# Reading the interface between a minibinder and an SMI1/KNR4 family protein

A phenylalanine juts from a helix, right beside a proline, on the surface of an SMI1/KNR4 family protein from Bacillales. It is the landmark of the site approached here by a 66-residue minibinder.

Target sequence: MIELLIGKIDKISEILSDDPFSLTFMDITKNTNEEQFTNSENSHLKDYYLITNRYERLIGGVINISSQRKFADIQFYVEEMQRFDGDWICIGKIEMYPLFINKENGQVTCLFGDPLDQNYVLESYGDFNNFLLNYFLGEQYGEIGLKLVESGGSINTVGSKEDEWYKMLEENGLLT

Starting binder: MSEAERNRRAARLAAKIRQRARDDPDEDGHATFNFGGEEIEFPTAGPEDMVDWALDQARAYAERNQ

Backbone model:
């Protein structure tokens, strides 16, 4: 499964490689610095490490998956998850909101809002493969942030089938 | 692509590069991008370098595709 997703991500990068205007909505850059490669025996993080060892930058639309080089720098966001059950690492962002994996079960979760305020939302996307398959590269991209909107939050923080990332996937027959 | 459309697209590209530099700078405060397998780094000097680069790319792209 993860190998098919990597193949699709690399195909997108190749298709857009000579279009500088693609940088307005994506950046897929392979990591050439093997000194920063990281491995884990945690089976729930296996595919996350495969992806973040491979890509120095992996940005599509609202989704930004951080490389291993930046891993230590973004873990301060985990303090925001202290009140929620789980053993969390931060893996990137959706818009300005931190995105996490629960090391206990592999659940990918975004925290919209501030947990100290009443108006926060946890939104989950299955494991990392499901997140890539159905949200990053799939039709559920437009569902990102739906729980935030349902609780009265800002519409500008959600994925949209009208944005250039989703339209690019749709127009090139790349939706999973 | 007309000159006006090229300039508009280049301006949008430059604005996005500036946004990346604000949101995800490298250790020196530079914005770094990969395009066509080449790493492009914009120094901490003003935004003119980003605009000039974006205009050059828009021009080159128009020549390749027209």
């Amino acid at each position: 499964m993860i190998e098919l997703l990597i193949g699709k991500i690399d195909k997108i990068s190749e298709i857009l490689s000579d279009d500088p205007f693609s940088l307005t909505f994506m950046d897929i850059t392979k990591n050439t610095n093997e000194e920063q490669f990281t491995n884990s025996e945690n089976s729930h993080l296996k595919d996350y490490y495969l992806i973040t060892n491979r890509y120095e930058r992996l940005i599509g639309g609202v989704i930004n998956i951080s490389s291993q080089r930046k891993f230590a720098d973004i873990q301060f966001y985990v303090e925001e998850m202290q009140r929620f059950d789980g053993d969390w690492i931060c893996i990137g962002k959706i818009e300005m909101y931190p995105l996490f994996i629960n090391k206990e079960n592999g659940q990918v979760t975004c925290l919209f809002g501030d947990p100290l305020d009443q108006n926060y939302v946890l939104e989950s996307y299955g494991d990392f493969n499901n997140f890539l398959l159905n949200y990053f590269l799939g039709e559920q991209y437009g569902e990102i942030g739906l729980k935030l909107v349902e609780s009265g939050g800002s519409i500008n923080t959600v994925g949209s089938k009208e944005d250039e990332w989703y339209k690019m996937l749709e127009e090139n027959g790349l939706l999973t | 692509m007309s000159e006006a459309e090229r300039n508009r697209r280049a301006a949008r590209l430059a604005a996005k590069i500036r946004q990346r530099a604000r949101d995800d700078p490298d250790e020196d405060g530079h914005a770094t991008f990969n395009f066509g397998g080449e790493e492009i780094e914009f120094p901490t000097a003003g935004p003119e370098d980003m605009v000039d680069w974006a205009l050059d790319q828009a021009r080159a792209y128009a020549e390749r595709n027209q």

All structures are models, and every effect on binding is a computed estimate that no experiment has tested.

Target P20, F21 and L23 form a nonpolar patch, with acidic D18, D19, D27 and E164 and basic R57 and K70 around it. The binder faces them with two helices, a strand and loops. Each variant makes one or more swaps in the binder and is compared with the parent, the best design up to that point.

## 1. K16V+E39L

Q: What follows from K16V+E39L, in the first helix and second strand?

A: Predicted affinity is about the same, so the parent stays. Valine rests against target T24 as lysine does, and position 39 has no steady partner before or after. Other contacts rearrange without net benefit: binder R20 gains a hydrogen bond to the target's L23 backbone, while binder N34 leaves target T29.

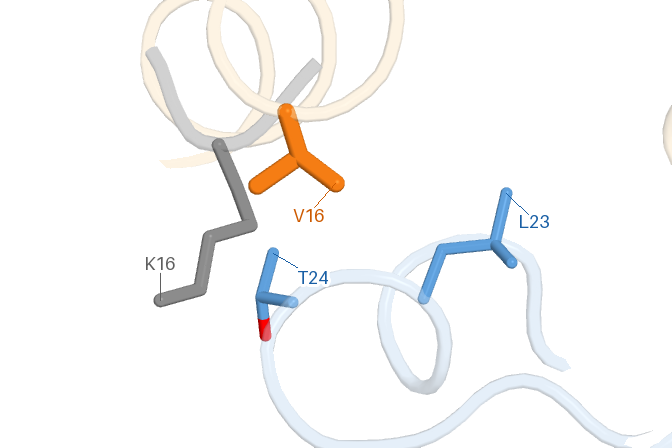
K16V is shown near target L23 and T24, with the old side chain gray, the new one orange and target residues blue. Dashes in these pictures mark polar contacts in a single prediction; only those that persist from model to model count as bonds in the text.

## 2. G36M+Y61W

Q: How does G36M+Y61W, in a loop and the second helix, fare?

A: It far outperforms the parent in silico, and both swaps carry forward. Glycine only grazes target S17, whereas methionine lies against target P20. Tryptophan keeps tyrosine's coverage of target D18 through F21 and adds hydrogen bonding to D18, including its backbone. Fuller burial of the proline and a polar anchor may both contribute, but their effects cannot be separated.

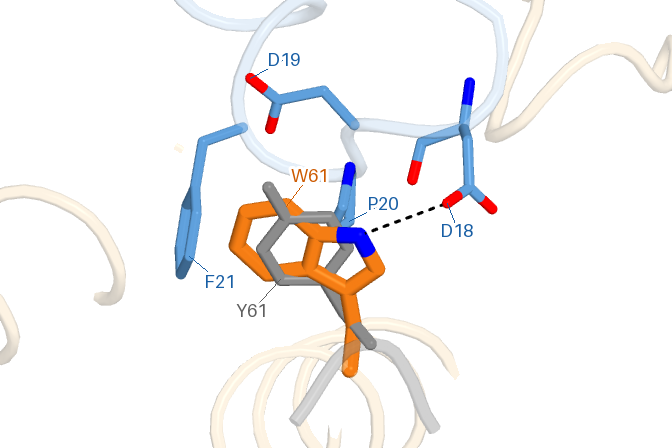
Y61W is shown with target D18, D19, P20 and F21.

## 3. F33H+E39Y

Q: What happens when F33H+E39Y alters both strands?

A: Predicted affinity is far lower. In the parent, F33 touches target L23 and E39 forms a salt bridge with target R57. The variant cannot be placed reliably, so its contacts are unknown. Polar histidine may suit the leucine poorly, and tyrosine lacks glutamate's charge.

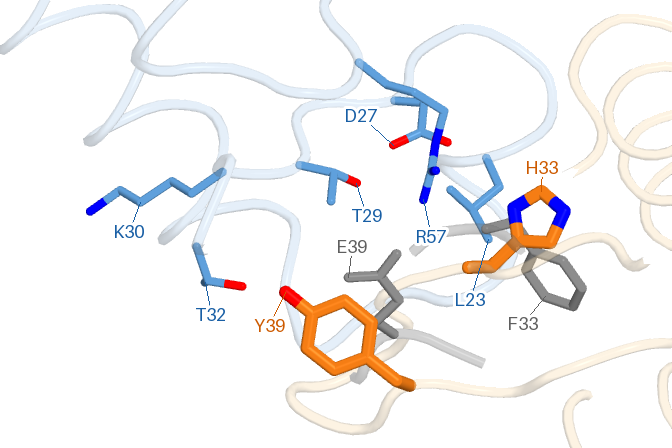
F33H+E39Y appears with target residues including L23, D27, T29 and R57.

## 4. R12L+M36Q

Q: And R12L+M36Q, in the first helix and a loop?

A: The pair is expected to hurt. Leucine gives up arginine's salt bridge with target E164 and hardly reaches target T24. Glutamine hydrogen-bonds to target D18 but abandons methionine's contact with target P20. Trading nonpolar packing for a bond that competes with water may be costly, though neither swap is tested alone.

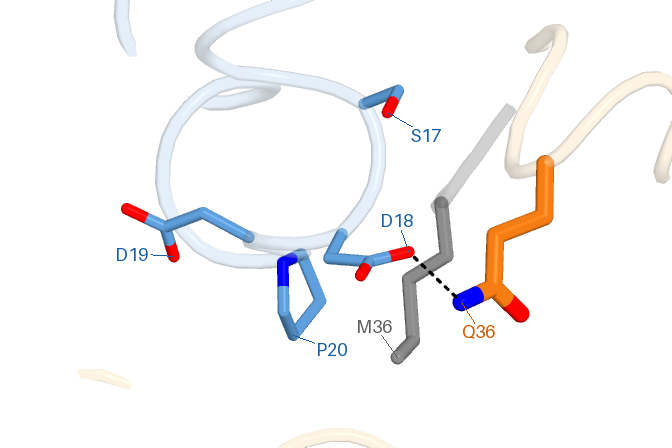
M36Q is drawn beside target S17, D18, D19 and P20.

## 5. F35R+E39D

Q: What do the strand swaps F35R+E39D do?

A: They are expected to reduce affinity sharply, and the model yields no dependable binding arrangement. A charged arginine replaces the ring lying on target P20, while aspartate shortens the side chain paired with target R57. Either could disturb the interface.

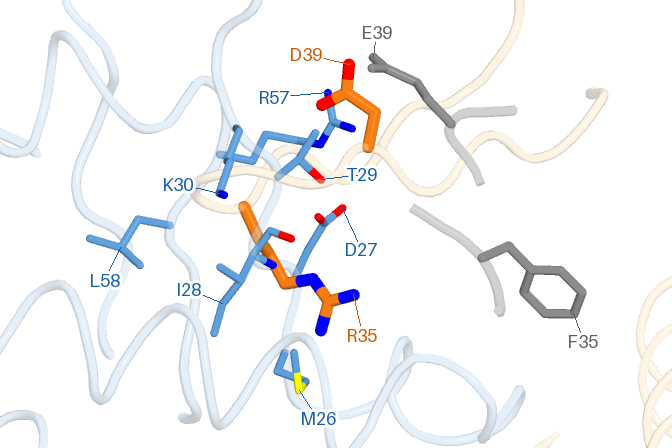
F35R+E39D is laid onto the parent's pose, near target residues including D27, I28, T29 and R57.

## 6. L13Y

Q: How does the first helix respond to L13Y?

A: This variant underperforms badly in silico. The parent's leucine nestles against target F21 and L23, but with tyrosine the binder's placement becomes uncertain. A rigid, hydroxyl-tipped ring is probably too large or too polar for that space.

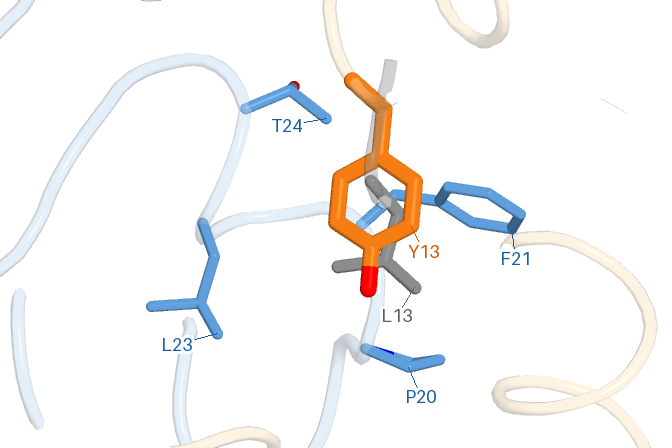
L13Y is shown among target P20, F21, L23 and T24.

## 7. A10L

Q: What about A10L, one turn earlier on that helix?

A: Predicted affinity is higher, and this becomes the parent. Alanine scarcely reaches target F21, while leucine settles against the ring. Binder L13 loses its own F21 contact, so the gain plausibly comes from covering the ring from a better position.

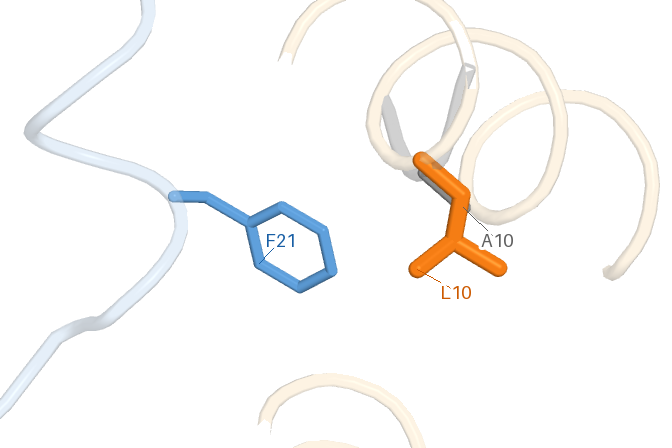
A10L is shown next to target F21.

## 8. F33I

Q: What is the effect of F33I in the first strand?

A: It is expected to enhance affinity and is kept. Both side chains touch target L23, and binder T32 loses its hydrogen bond to target R57, so the contacts offer no clear explanation. Isoleucine's preference for strands may play a part.

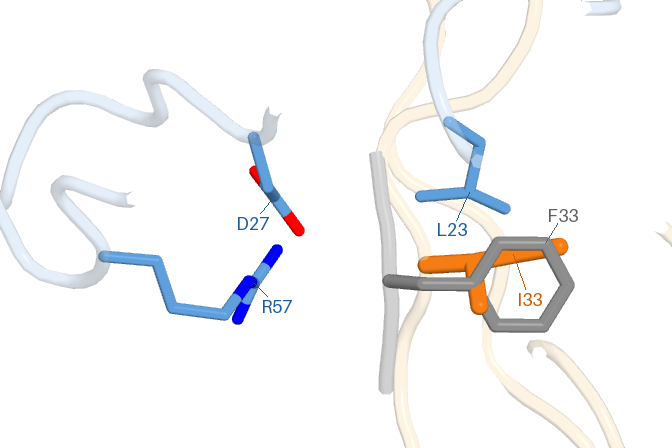
F33I appears with target L23, D27 and R57.

## 9. F35D+M36I

Q: How does F35D+M36I, where the first strand meets a loop, compare?

A: Predicted affinity is much lower, and no trustworthy complex emerges. Both original side chains lie against target P20. As with F35R, placing a charge by this nonpolar ring is a plausible cause, but each variant carries a second swap that could share the blame.

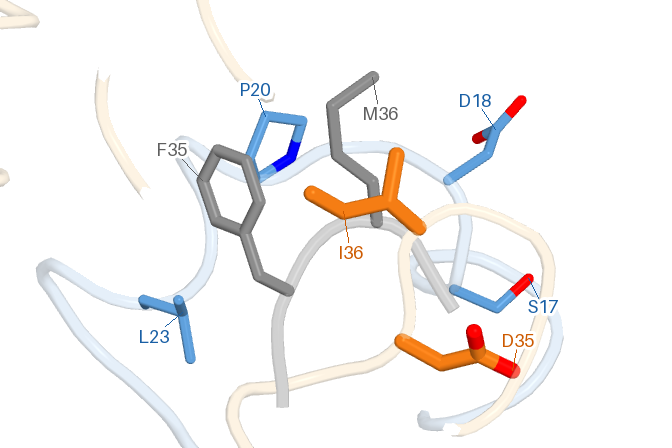
F35D+M36I is drawn with target S17, D18, P20 and L23.

## 10. D24E+E39L

Q: What comes of D24E+E39L, in a loop and the second strand?

A: The variant outperforms the parent in silico and replaces it. Aspartate pairs with target K70, while the longer glutamate reaches both K70 and R57. Leucine surrenders position 39's salt bridge to R57 and merely brushes target T29. Binder R20 and T32 also gain contact with R57. This reorganization may explain the gain, though neither swap is isolated.

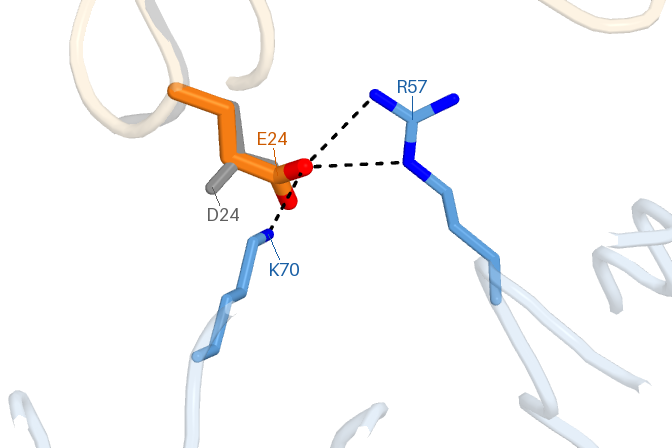
D24E is shown with target R57 and K70.

## 11. E24G

Q: What if E24G removes that loop side chain?

A: The swap is expected to reduce affinity. Glycine makes no lasting target contact, so the salt bridges to R57 and K70 vanish. Binder R9 also parts from target E164. The result suggests that an acid is useful here, although added loop flexibility could matter too.

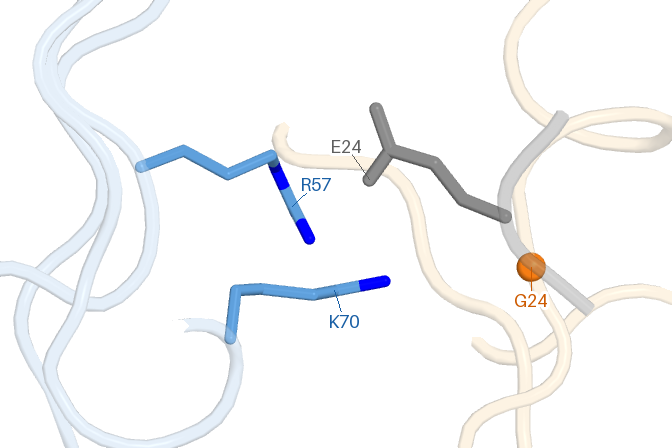
E24G is drawn near target R57 and K70.

## 12. A58M

Q: How does A58M fare in the second helix?

A: It strongly underperforms in silico. Methionine touches target P20 and F21 just as alanine does, but the binder shifts. Its K16 leaves target L23 and its R9 leaves target E164, and new contacts with target I59, N64 and R69 apparently fail to compensate. The longer side chain may wedge the binder out of position.

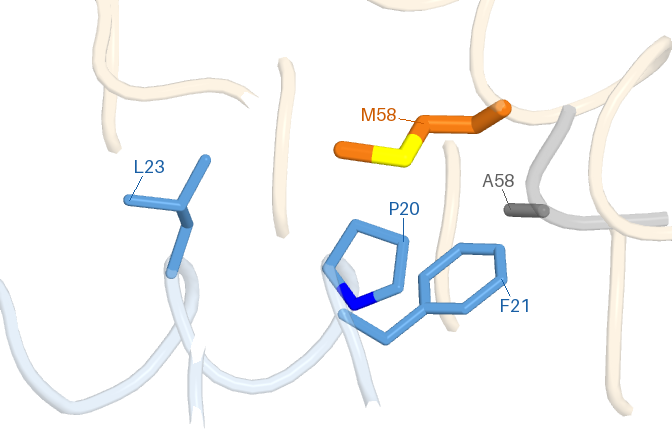
A58M appears beside target P20, F21 and L23.

## 13. A58Y

Q: What about a ring at the same position, A58Y?

A: Predicted affinity is far lower than the parent's. Tyrosine still meets target P20 and F21, while binder E24 loses its salt bridge with target K70. That loss alone seems small for such a drop, and crowding is a reasonable guess.

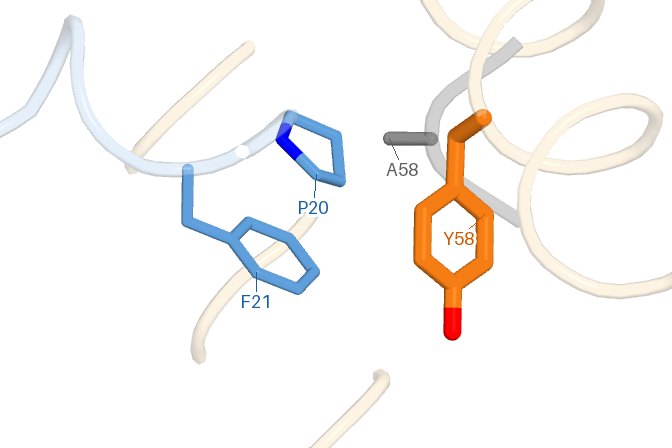
A58Y is shown against target P20 and F21.

## 14. K16N

Q: What does K16N do in the first helix?

A: It is expected to hurt. Asparagine keeps lysine's contact with target L23 and adds a hydrogen bond to its backbone, but the salt bridge between binder R9 and target E164 disappears. The local contacts do not explain the decline. Asparagine's poor fit to helices might contribute.

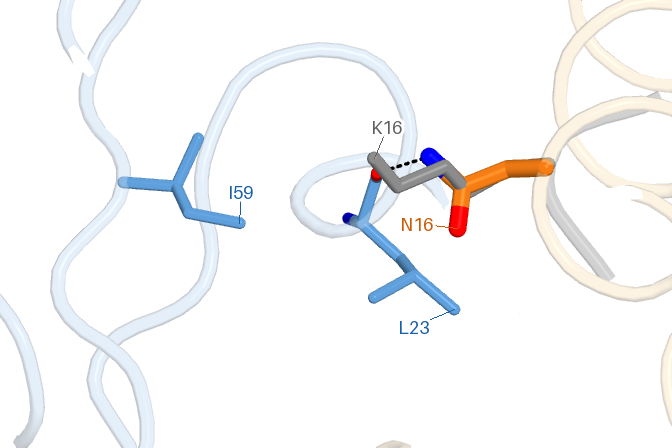
K16N is drawn with target L23 and I59.

## 15. R12Q

Q: And R12Q, a turn away on the same helix?

A: Predicted affinity is essentially unchanged, and the parent is retained. Glutamine stays against target T24 but loses arginine's salt bridge with target E164. That bridge appears dispensable, perhaps because binder R9 also pairs with E164.

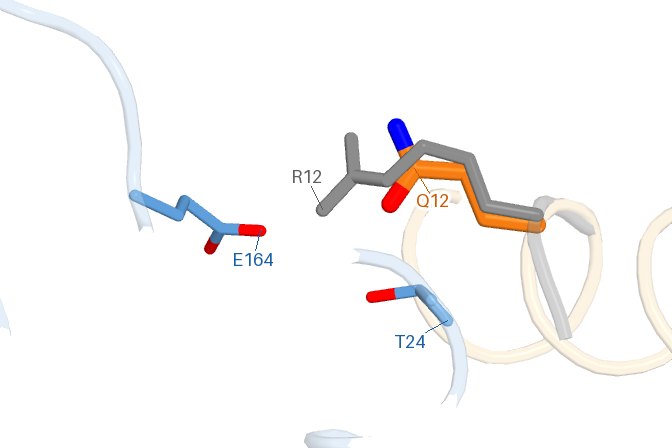
R12Q appears with target T24 and E164.

## 16. A58V

Q: How does the compact, branched valine of A58V compare?

A: It is expected to reduce affinity greatly. Contact with target P20 and F21 persists, but binder F35 comes off P20, and binder G37 and W61 lose their hydrogen bonds to the target backbone at S17 and D18, respectively. Together with the methionine and tyrosine results, this suggests little room for anything beyond alanine.

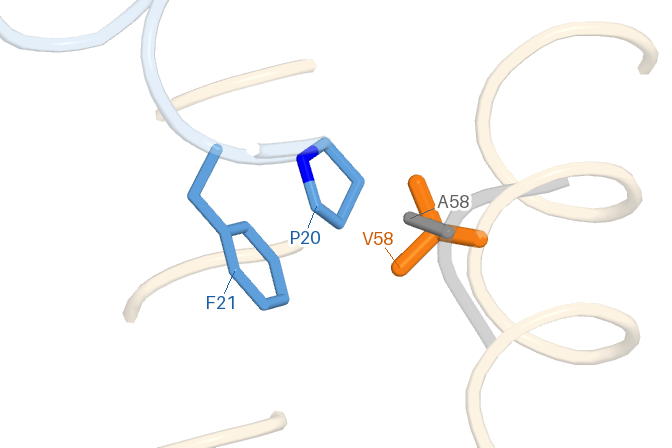
A58V is shown beside target P20 and F21.

## 17. N34Q+W61M

Q: What results from N34Q+W61M, in the first strand and second helix?

A: The variant underperforms by a wide margin in silico. Asparagine hydrogen-bonds to target T29 and the I28 backbone, whereas the longer glutamine only skims that region. Methionine retains target P20 but loses tryptophan's contacts with D19 and F21 and its bond to the D18 backbone. Both swaps remove plausible anchors, and their shares are unknown.

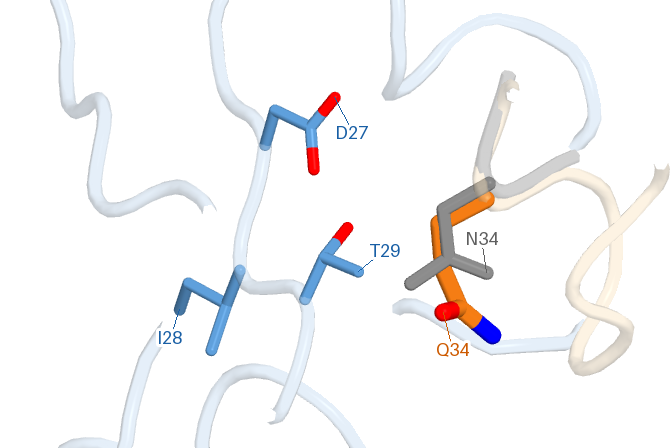
N34Q is drawn with target D27, I28 and T29.

## The resulting design and what the target favors

The best design overall is variant 10, which carries A10L+D24E+F33I+G36M+E39L+Y61W. Its predicted affinity is far higher than the starting binder's, and its interface is modelled with confidence.

Final binder: MSEAERNRRLARLAAKIRQRARDEPDEDGHATINFMGELIEFPTAGPEDMVDWALDQARAWAERNQ

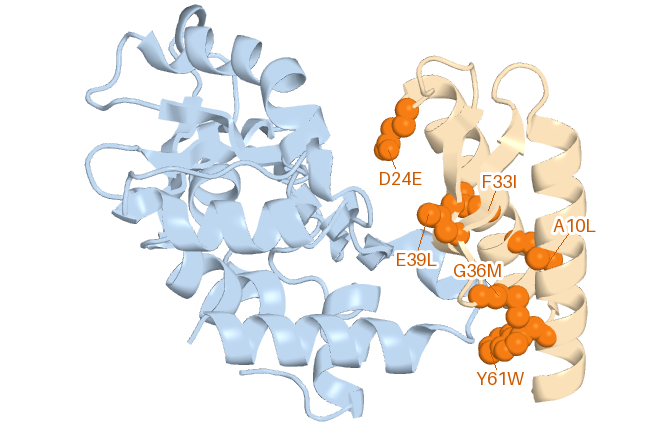
The whole final complex is shown with the target pale blue, the binder pale orange and side chains that differ from the start as orange spheres.

The predictions favor a closely fitted nonpolar cover over the target's central patch. Binder L10 meets F21, binder L13 and I33 meet L23, and binder F35 and M36 meet P20. Binder W61 spans target D19 through F21 while bonding to the D18 backbone, and position 58 does best as a small alanine against P20 and F21.

Around that core, the models favor polar side chains of suitable reach: glutamate at binder position 24 for target R57 and K70, and probably asparagine at 34 for target I28 and T29. Position 12 accepts arginine or glutamine, and lysine is preferred to asparagine at 16.

They argue against enlarging position 58, putting tyrosine at 13 or stripping the side chain from 24. Less directly, since the evidence comes from paired swaps, they also discourage charge at 35 and polar residues at 33 and 36.